The target is a rhodanese domain-containing protein from Trypanosomatidae.

Target sequence: MANYSYMSPDELVELLDRPGSFTKVAVVDCRDSDRDCGIIVNSISVPTISSTAEVYEELAKTLFGEKKEIAVFHCAQSLIRGPKGANRFALAQKKLGYSLPVVYLLCGGWEAFYSMYGDVRPDLMYV

Starting antibody Fv, numbered sequentially along each chain: VH: QITLKESGPTLVKPTQTLTLTCTFSGFSLKTSHIDASWIRQPPGKALEWLALIFWYDKKFNNPSLKSRLTVTKDTSKNQVVLTMTNMDPVDTATYYCARARPTIALDYWGQGTLVTVSS VL: DIQMTQSPSSLSTSVGDRVTITCRASQGDDILIAWYQQKPGKAPKLLIYEDSFLQSGVASRFSGSGSGTDFTFTISSLQPEDVATYFCQQSDDSTITFGQGTKLEIK

Predicted structure:
Amino acid sequence: MANYSYMSPDELVELLDRPGSFTKVAVVDCRDSDRDCGIIVNSISVPTISSTAEVYEELAKTLFGEKKEIAVFHCAQSLIRGPKGANRFALAQKKLGYSLPVVYLLCGGWEAFYSMYGDVRPDLMYV
Amino acid sequence: QITLKESGPTLVKPTQTLTLTCTFSGFSLKTSHIDASWIRQPPGKALEWLALIFWYDKKFNNPSLKSRLTVTKDTSKNQVVLTMTNMDPVDTATYYCARARPTIALDYWGQGTLVTVSS
Amino acid sequence: DIQMTQSPSSLSTSVGDRVTITCRASQGDDILIAWYQQKPGKAPKLLIYEDSFLQSGVASRFSGSGSGTDFTFTISSLQPEDVATYFCQQSDDSTITFGQGTKLEIK
């Protein structure tokens, strides 16, 4: 079983629309140079290609200390870099003994999110 | 219970166009974020990926066949359709449709349909 | 353009034995691997996804491991119902490629 669950773009928008979501939800962008085409607002850049185990351990400490409840990982399509980043983060949590935040993968990544919400929710992204 | 079923002709003459339909039951293509793929298998041979269509309509075809392949989705009929032009006897195979998970593992497959290409 | 080299092409072994099948990808760690079982006359069945995760409803004797270009599928203790052909599958950002298959038989 993968160490994360799936989340649809619709579910992410519902989460981001809740009052106080900024303090409870972390969006982790696993892209690298292709992040330049647009981002989900307040997302954290943690490129899978260049991030070490120590980076994921520090991220786990940071998000736990900030009392994040949910971490949503994604890349361009959430096919490779996103799943790898999410699993590496979940392993770091397990090593550190943390049970929060709960780890999700955004299905379809940036491409699906932008396809569905780029025109109607420009407030959730910087393009 | 999620099922997929391939339908279409079982015998096609060389040069004709093959059209296959995959009908999904047990979930909705319209409301579910489901990707679909077509795969074929010549008798006794390896699996060959043909095409992938994402729930947000992005599409990829096998580069070796891409000018021959068209994949489309009809959410009102809960169907994904493959069209393959200029059929040849070497295209004789069992054709499968499959559901792809977000990370492109093919977790549900149809039972397959054998398509024979001969005169 | 990723080629998958699966080995061995066939294998005959005894009930209870450990079975190991390998796939090698022609390029580096920008891929994820799935493993499938196919019985004669049937569609393939997904066993392992994302290199090492067990699909729901699949017996725990099946496992996957590996990274980079080298990936391994293991049956810890072969059962009679495991007689089948096994395929690896890679996915990258734009393509899906299957290995040529490994036919597993019981002595």

All structures and binding effects described here are computational predictions, not experimental measurements.

## Mutant 1: light-chain Leu32Trp

Light-chain Leu32Trp is predicted to bind less well than the starting Fv, which is the initial working design. Both CDR-L1 side chains rest against target Ile80, Pro83 and Lys84. Tryptophan adds a hydrogen bond to the target Leu79 backbone, but light-chain Ile31 loses its backbone hydrogen bond to target Lys84, perhaps because the bulky indole shifts the loop.

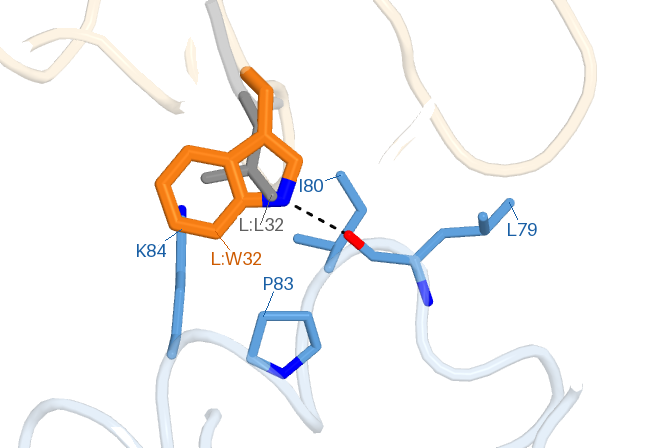
Light-chain Leu32Trp, with the old side chain gray, the new one orange, and target Leu79, Ile80, Pro83 and Lys84 blue. Dashes in these pictures mark polar contacts in a single prediction; only those that persist from model to model count as bonds in the text.

## Mutant 2: light-chain Tyr49Ile

Light-chain Tyr49Ile leaves the computed affinity about the same. This framework position gives up its packing and hydrogen bond with target Ala2, and heavy-chain Tyr56 loses its hydrogen bond to target Glu111. New hydrogen bonds from light-chain Glu50 and Leu54, to target Asn87 and Met1 respectively, may compensate. Ties like this are not carried forward.

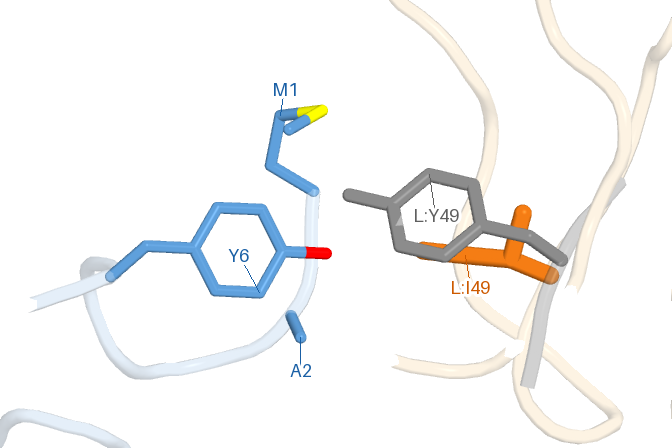
Light-chain Tyr49Ile with target Met1, Ala2 and Tyr6.

## Mutant 3: light-chain Asp92Thr

With light-chain Asp92Thr, modelled engagement is comparable to that of the working design. Either CDR-L3 residue only grazes target Leu79 and Ile80, so the charge seems to matter little here.

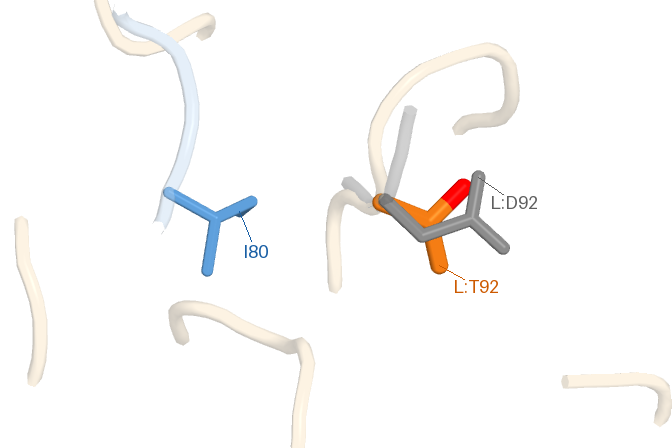
Light-chain Asp92Thr with target Ile80.

## Mutant 4: light-chain Glu50Ile

Once light-chain Glu50Ile is made, the binder is expected to grip far more loosely. The CDR-L2 glutamate hydrogen-bonds to target Tyr4, which a hydrocarbon side chain cannot do. That loss is a plausible cause, although the mutant cannot be placed reliably on the target.

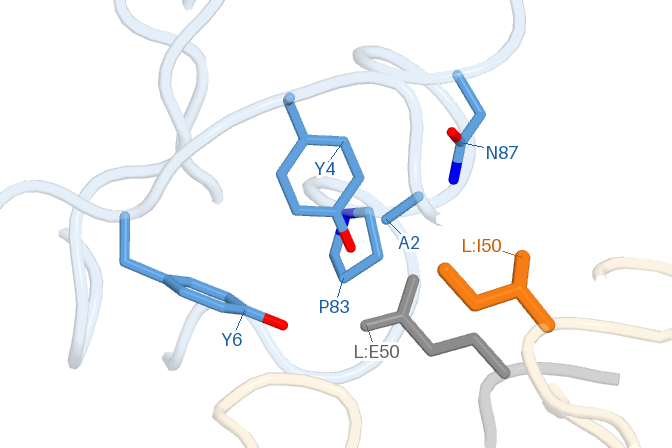
Light-chain Glu50Ile with target Tyr4, Tyr6 and Asn87.

## Mutant 5: heavy-chain Phe54Ile and Tyr56Phe

Introducing heavy-chain Phe54Ile and Tyr56Phe lowers predicted binding. In CDR-H2, position 54 loses its faint contact with target Gln77 and Leu79. The ring at 56 still lies against target Glu111 and Ala112 but lacks the hydroxyl to hydrogen-bond with the glutamate. Either mutation, or both, could be responsible.

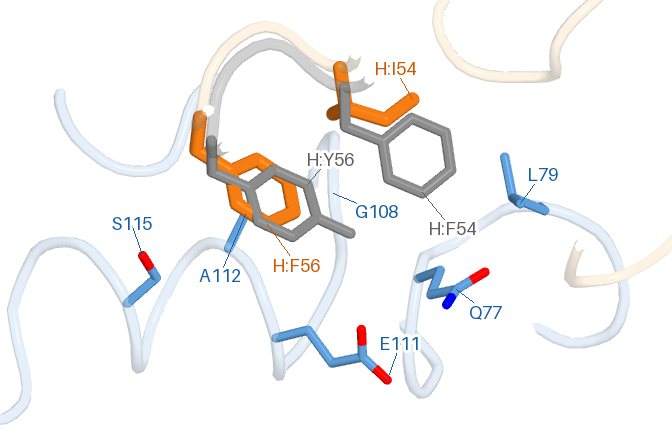
Heavy-chain Phe54Ile and Tyr56Phe with target Gln77, Leu79, Glu111 and Ala112.

## Mutant 6: light-chain Phe53Ala

Light-chain Phe53Ala roughly matches the working design in computed binding. Alanine keeps the CDR-L2 contacts with target Met1 and Ala2 but no longer reaches Asn87. Heavy-chain Tyr56 also loses its hydrogen bond to target Glu111, and heavy-chain Ile104 its packing against target Leu79. The contacts do not explain why these losses cost so little.

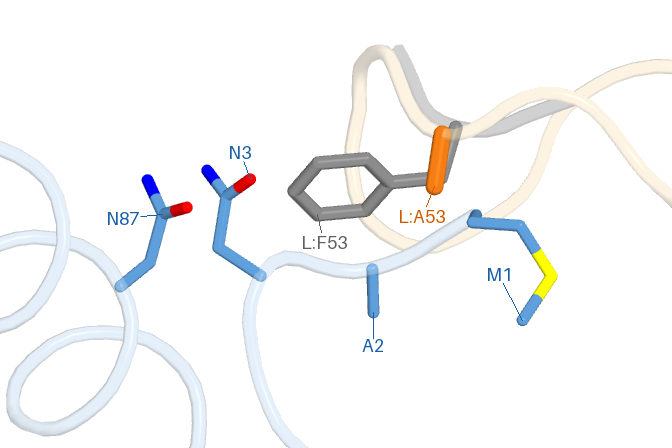
Light-chain Phe53Ala with target Met1, Ala2 and Asn87.

## Mutant 7: light-chain Asp30Glu and Phe53Tyr

Light-chain Asp30Glu and Phe53Tyr together leave predicted binding on par with the working design. Position 30 remains acidic and only skims target Ile80 and Lys84. The tyrosine gains contact with target Tyr4 and a hydrogen bond to target Asn87. This may be offset by the hydrogen bonds that heavy-chain Tyr56 and light-chain Tyr49 lose.

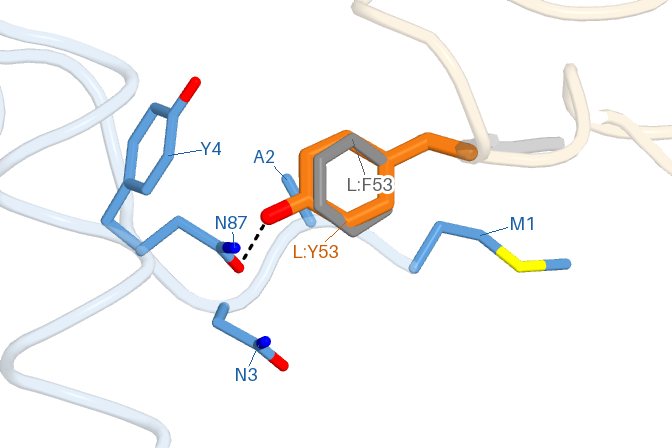
Light-chain Phe53Tyr with target Met1, Ala2, Tyr4 and Asn87.

## Mutant 8: light-chain Leu32Phe

Light-chain Leu32Phe increases the computed affinity and enters the working design. Phenylalanine keeps leucine's contacts with target Ile80, Pro83 and Lys84 and extends to Leu79. Heavy-chain Phe54 now also meets target Leu79, and light-chain Glu50 hydrogen-bonds to target Asn87. The ring seems to suit this largely nonpolar patch and, unlike tryptophan, spares the neighbouring backbone hydrogen bond.

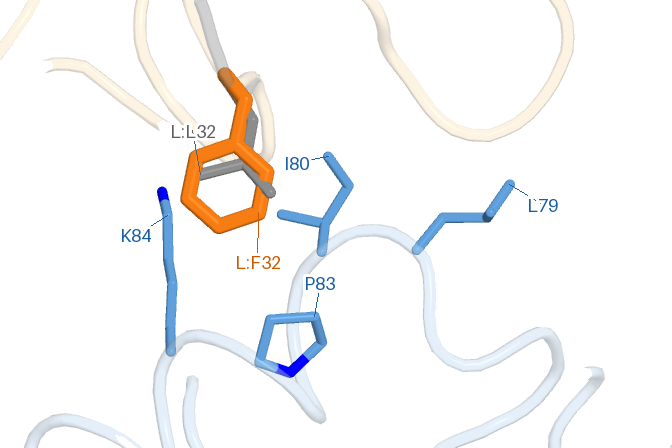
Light-chain Leu32Phe with target Leu79, Ile80, Pro83 and Lys84.

## Mutant 9: heavy-chain Lys58Ala

With heavy-chain Lys58Ala, modelled engagement is greatly reduced. The CDR-H2 lysine lies along target Glu111 and forms a salt bridge with it. Alanine has neither the reach nor the charge, a likely explanation, though there is no dependable model of this mutant's complex.

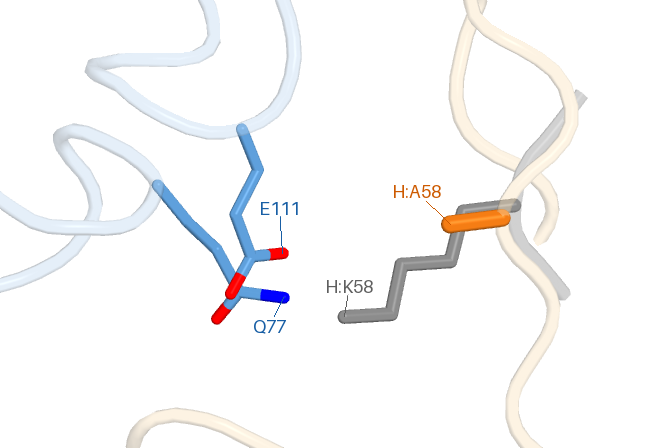
Heavy-chain Lys58Ala with target Gln77 and Glu111.

## Mutant 10: light-chain Phe32Thr

After light-chain Phe32Thr, the binder is expected to hold about as tightly as the working design, which keeps phenylalanine. Of the ring's partners, threonine retains only target Ile80. The contacts leave this tolerance unexplained, and it cautions against attributing phenylalanine's advantage over leucine simply to broader packing.

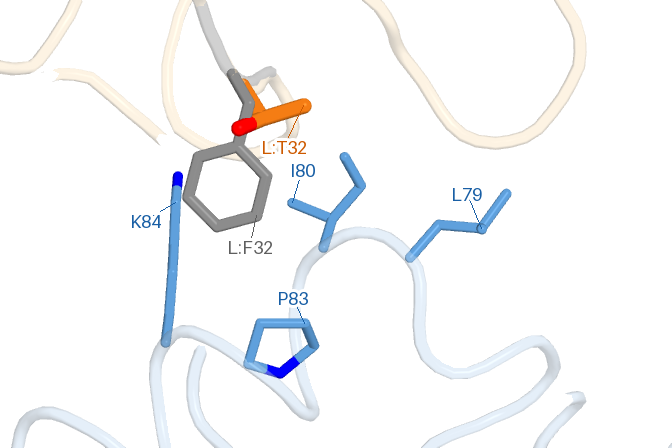
Light-chain Phe32Thr with target Leu79, Ile80, Pro83 and Lys84.

## Mutant 11: heavy-chain Ile104Glu

Introducing heavy-chain Ile104Glu leaves predicted binding essentially intact. Glutamate rests against target Leu79 as the CDR-H3 isoleucine does, presumably through its methylene groups, and heavy-chain His33 gains contact with target Ser8. The working design keeps isoleucine.

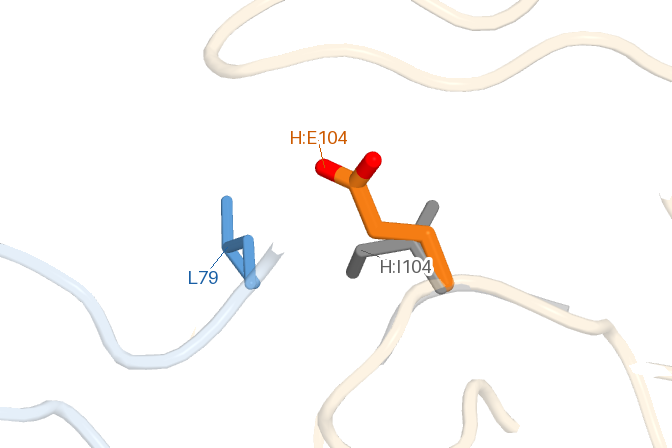
Heavy-chain Ile104Glu with target Leu79.

## Mutant 12: heavy-chain Phe54Leu and light-chain Asp30Leu

Heavy-chain Phe54Leu with light-chain Asp30Leu is predicted to outperform the working design, and both are carried forward. Where aspartate only skims the surface, light-chain Leu30 settles against target Ile80 and Arg81, plausibly a better nonpolar match.

Heavy-chain position 54 and light-chain Phe32 both draw back from target Leu79. Meanwhile heavy-chain Trp55 gains contact with target Cys107 and Gly108, and heavy-chain Tyr56 with the same glycine, as though the smaller residue at 54 lets CDR-H2 sit closer. Neither mutation can be credited alone.

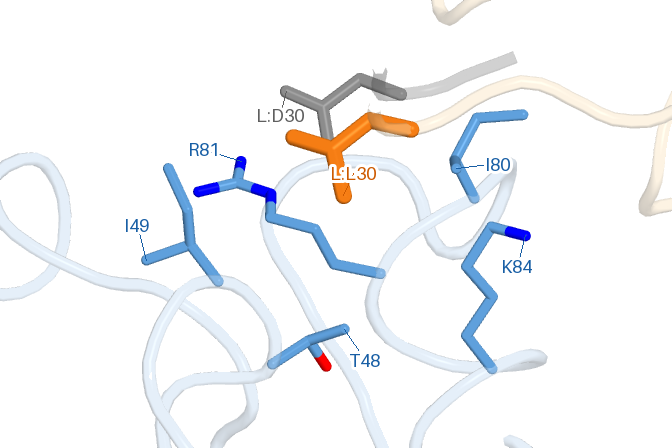
Light-chain Asp30Leu with target Ile49, Ile80, Arg81 and Lys84.

## Mutant 13: light-chain Ile31Pro

Light-chain Ile31Pro makes the binder far inferior in predicted binding. The isoleucine backbone hydrogen-bonds to target Lys84, whereas proline only brushes it. Light-chain Leu30 shifts from target Ile80 to Lys84, and light-chain Asp93 loses its backbone hydrogen bond to target Gln77. Proline's restricted backbone probably reshapes CDR-L1.

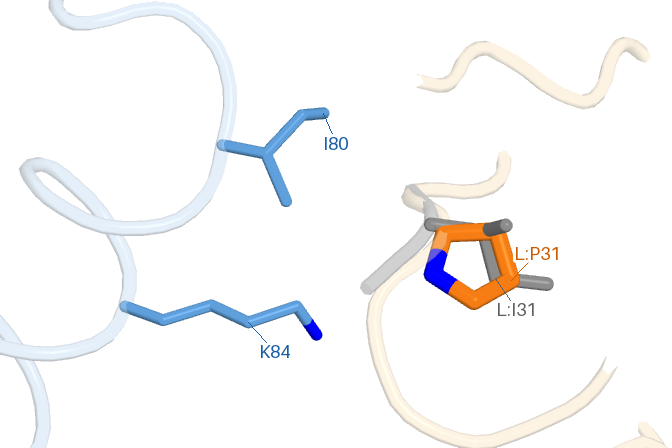
Light-chain Ile31Pro with target Ile80 and Lys84.

## Mutant 14: light-chain Asp93Leu

Light-chain Asp93Leu sharply decreases the computed affinity. The backbone hydrogen bond to target Gln77 gives way to marginal contact with that residue and target Leu79. Since leucine has the same backbone groups, the aspartate side chain may help hold CDR-L3 in position to make the bond.

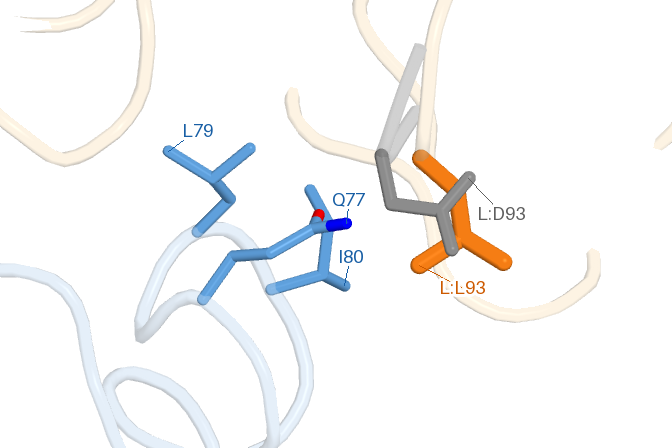
Light-chain Asp93Leu with target Gln77, Leu79 and Ile80.

## Mutant 15: heavy-chain Lys58Thr

With heavy-chain Lys58Thr, modelled engagement falls far below that of the working design. Threonine scarcely reaches target Glu111, and the salt bridge disappears, along with contacts at target Cys107, Ile80 and Ala2. Taken with the alanine mutant, this suggests a need for a long, positively charged side chain.

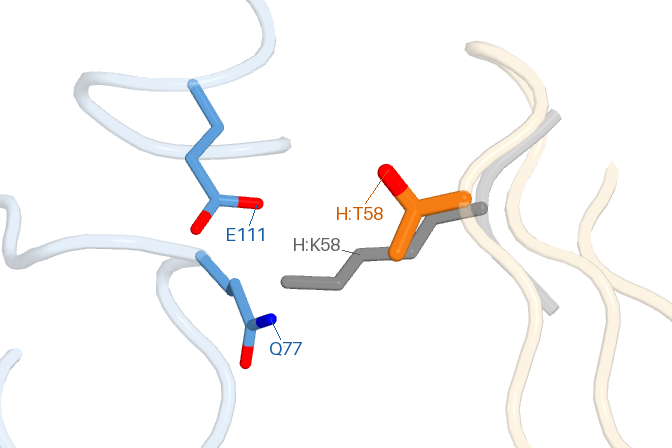
Heavy-chain Lys58Thr with target Gln77 and Glu111.

## Mutant 16: light-chain Asp51Ser

Once light-chain Asp51Ser is made, the expected grip is much looser. The aspartate makes only glancing contact with target Lys84, and serine makes no lasting contact at all. Light-chain Leu30 also loses target Ile80, and light-chain Asp93 its hydrogen bond to target Gln77. Opposite charges attract without close packing, which may explain so large an effect.

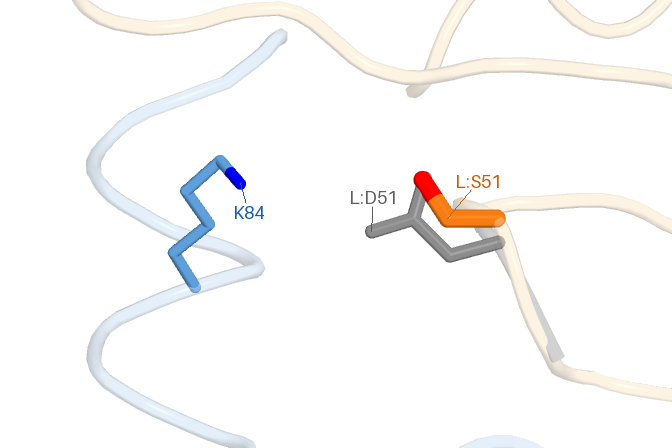
Light-chain Asp51Ser with target Lys84.

## Mutant 17: heavy-chain Asp35His

Introducing heavy-chain Asp35His raises predicted binding, and the mutation is kept. The CDR-H1 aspartate has no persistent target contact, and histidine only grazes target Leu79. Removing a negative charge near this nonpolar residue may help, but the contacts alone do not account for the gain.

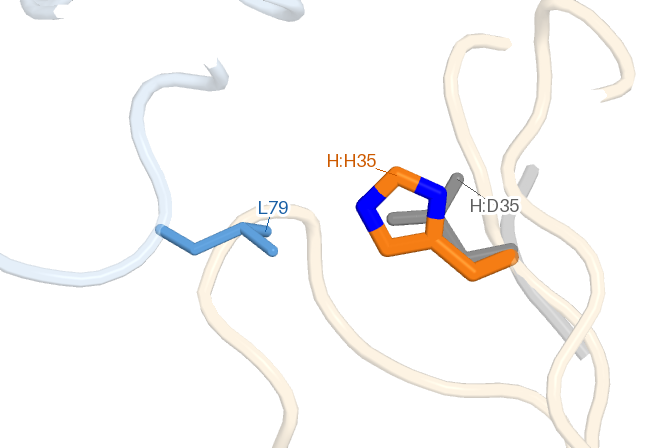
Heavy-chain Asp35His with target Leu79.

## The resulting design

The best design of the series combines light-chain Asp30Leu and Leu32Phe with heavy-chain Asp35His and Phe54Leu. It is predicted to bind far better than the starting Fv.

Final sequence: VH: QITLKESGPTLVKPTQTLTLTCTFSGFSLKTSHIHASWIRQPPGKALEWLALILWYDKKFNNPSLKSRLTVTKDTSKNQVVLTMTNMDPVDTATYYCARARPTIALDYWGQGTLVTVSS VL: DIQMTQSPSSLSTSVGDRVTITCRASQGDLIFIAWYQQKPGKAPKLLIYEDSFLQSGVASRFSGSGSGTDFTFTISSLQPEDVATYFCQQSDDSTITFGQGTKLEIK

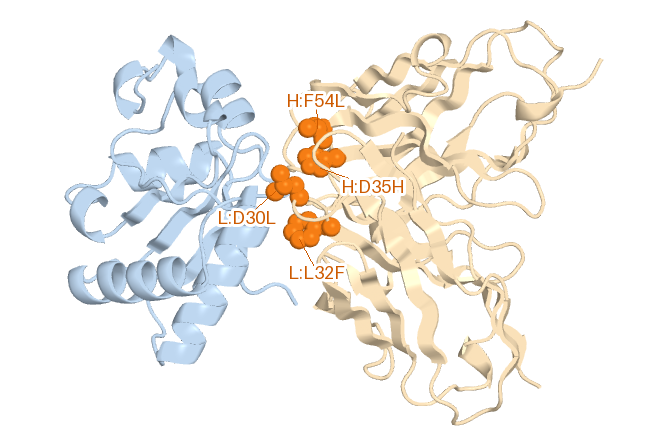
The final complex, with the target pale blue, the binder pale orange and the side chains that differ from the start as orange spheres.

## What the target asks of a binder

The predictions favor a set of polar anchors. Heavy-chain Lys58 supplies length and positive charge opposite target Glu111. In the final model, light-chain Glu50 hydrogen-bonds to target Tyr4 and Asn87, and light-chain Asp51 forms a salt bridge with target Lys84. Light-chain Ile31 and Asp93 make backbone hydrogen bonds to target Lys84 and Gln77, respectively.

Around target Leu79 to Pro83, the favored design has nonpolar light-chain Leu30 and Phe32, with heavy-chain Leu54 and His35 at the margin. Aromatic heavy-chain Trp55 and Tyr56 cover the surface around target Gly108 and Ala112, although neither is tested alone. Light-chain positions 49, 53 and 92 and heavy-chain position 104 tolerate the replacements tried.

The predictions argue against short, uncharged residues at heavy-chain 58, loss of the acidic side chains at light-chain 50, 51 and 93, proline at light-chain 31 and tryptophan at light-chain 32.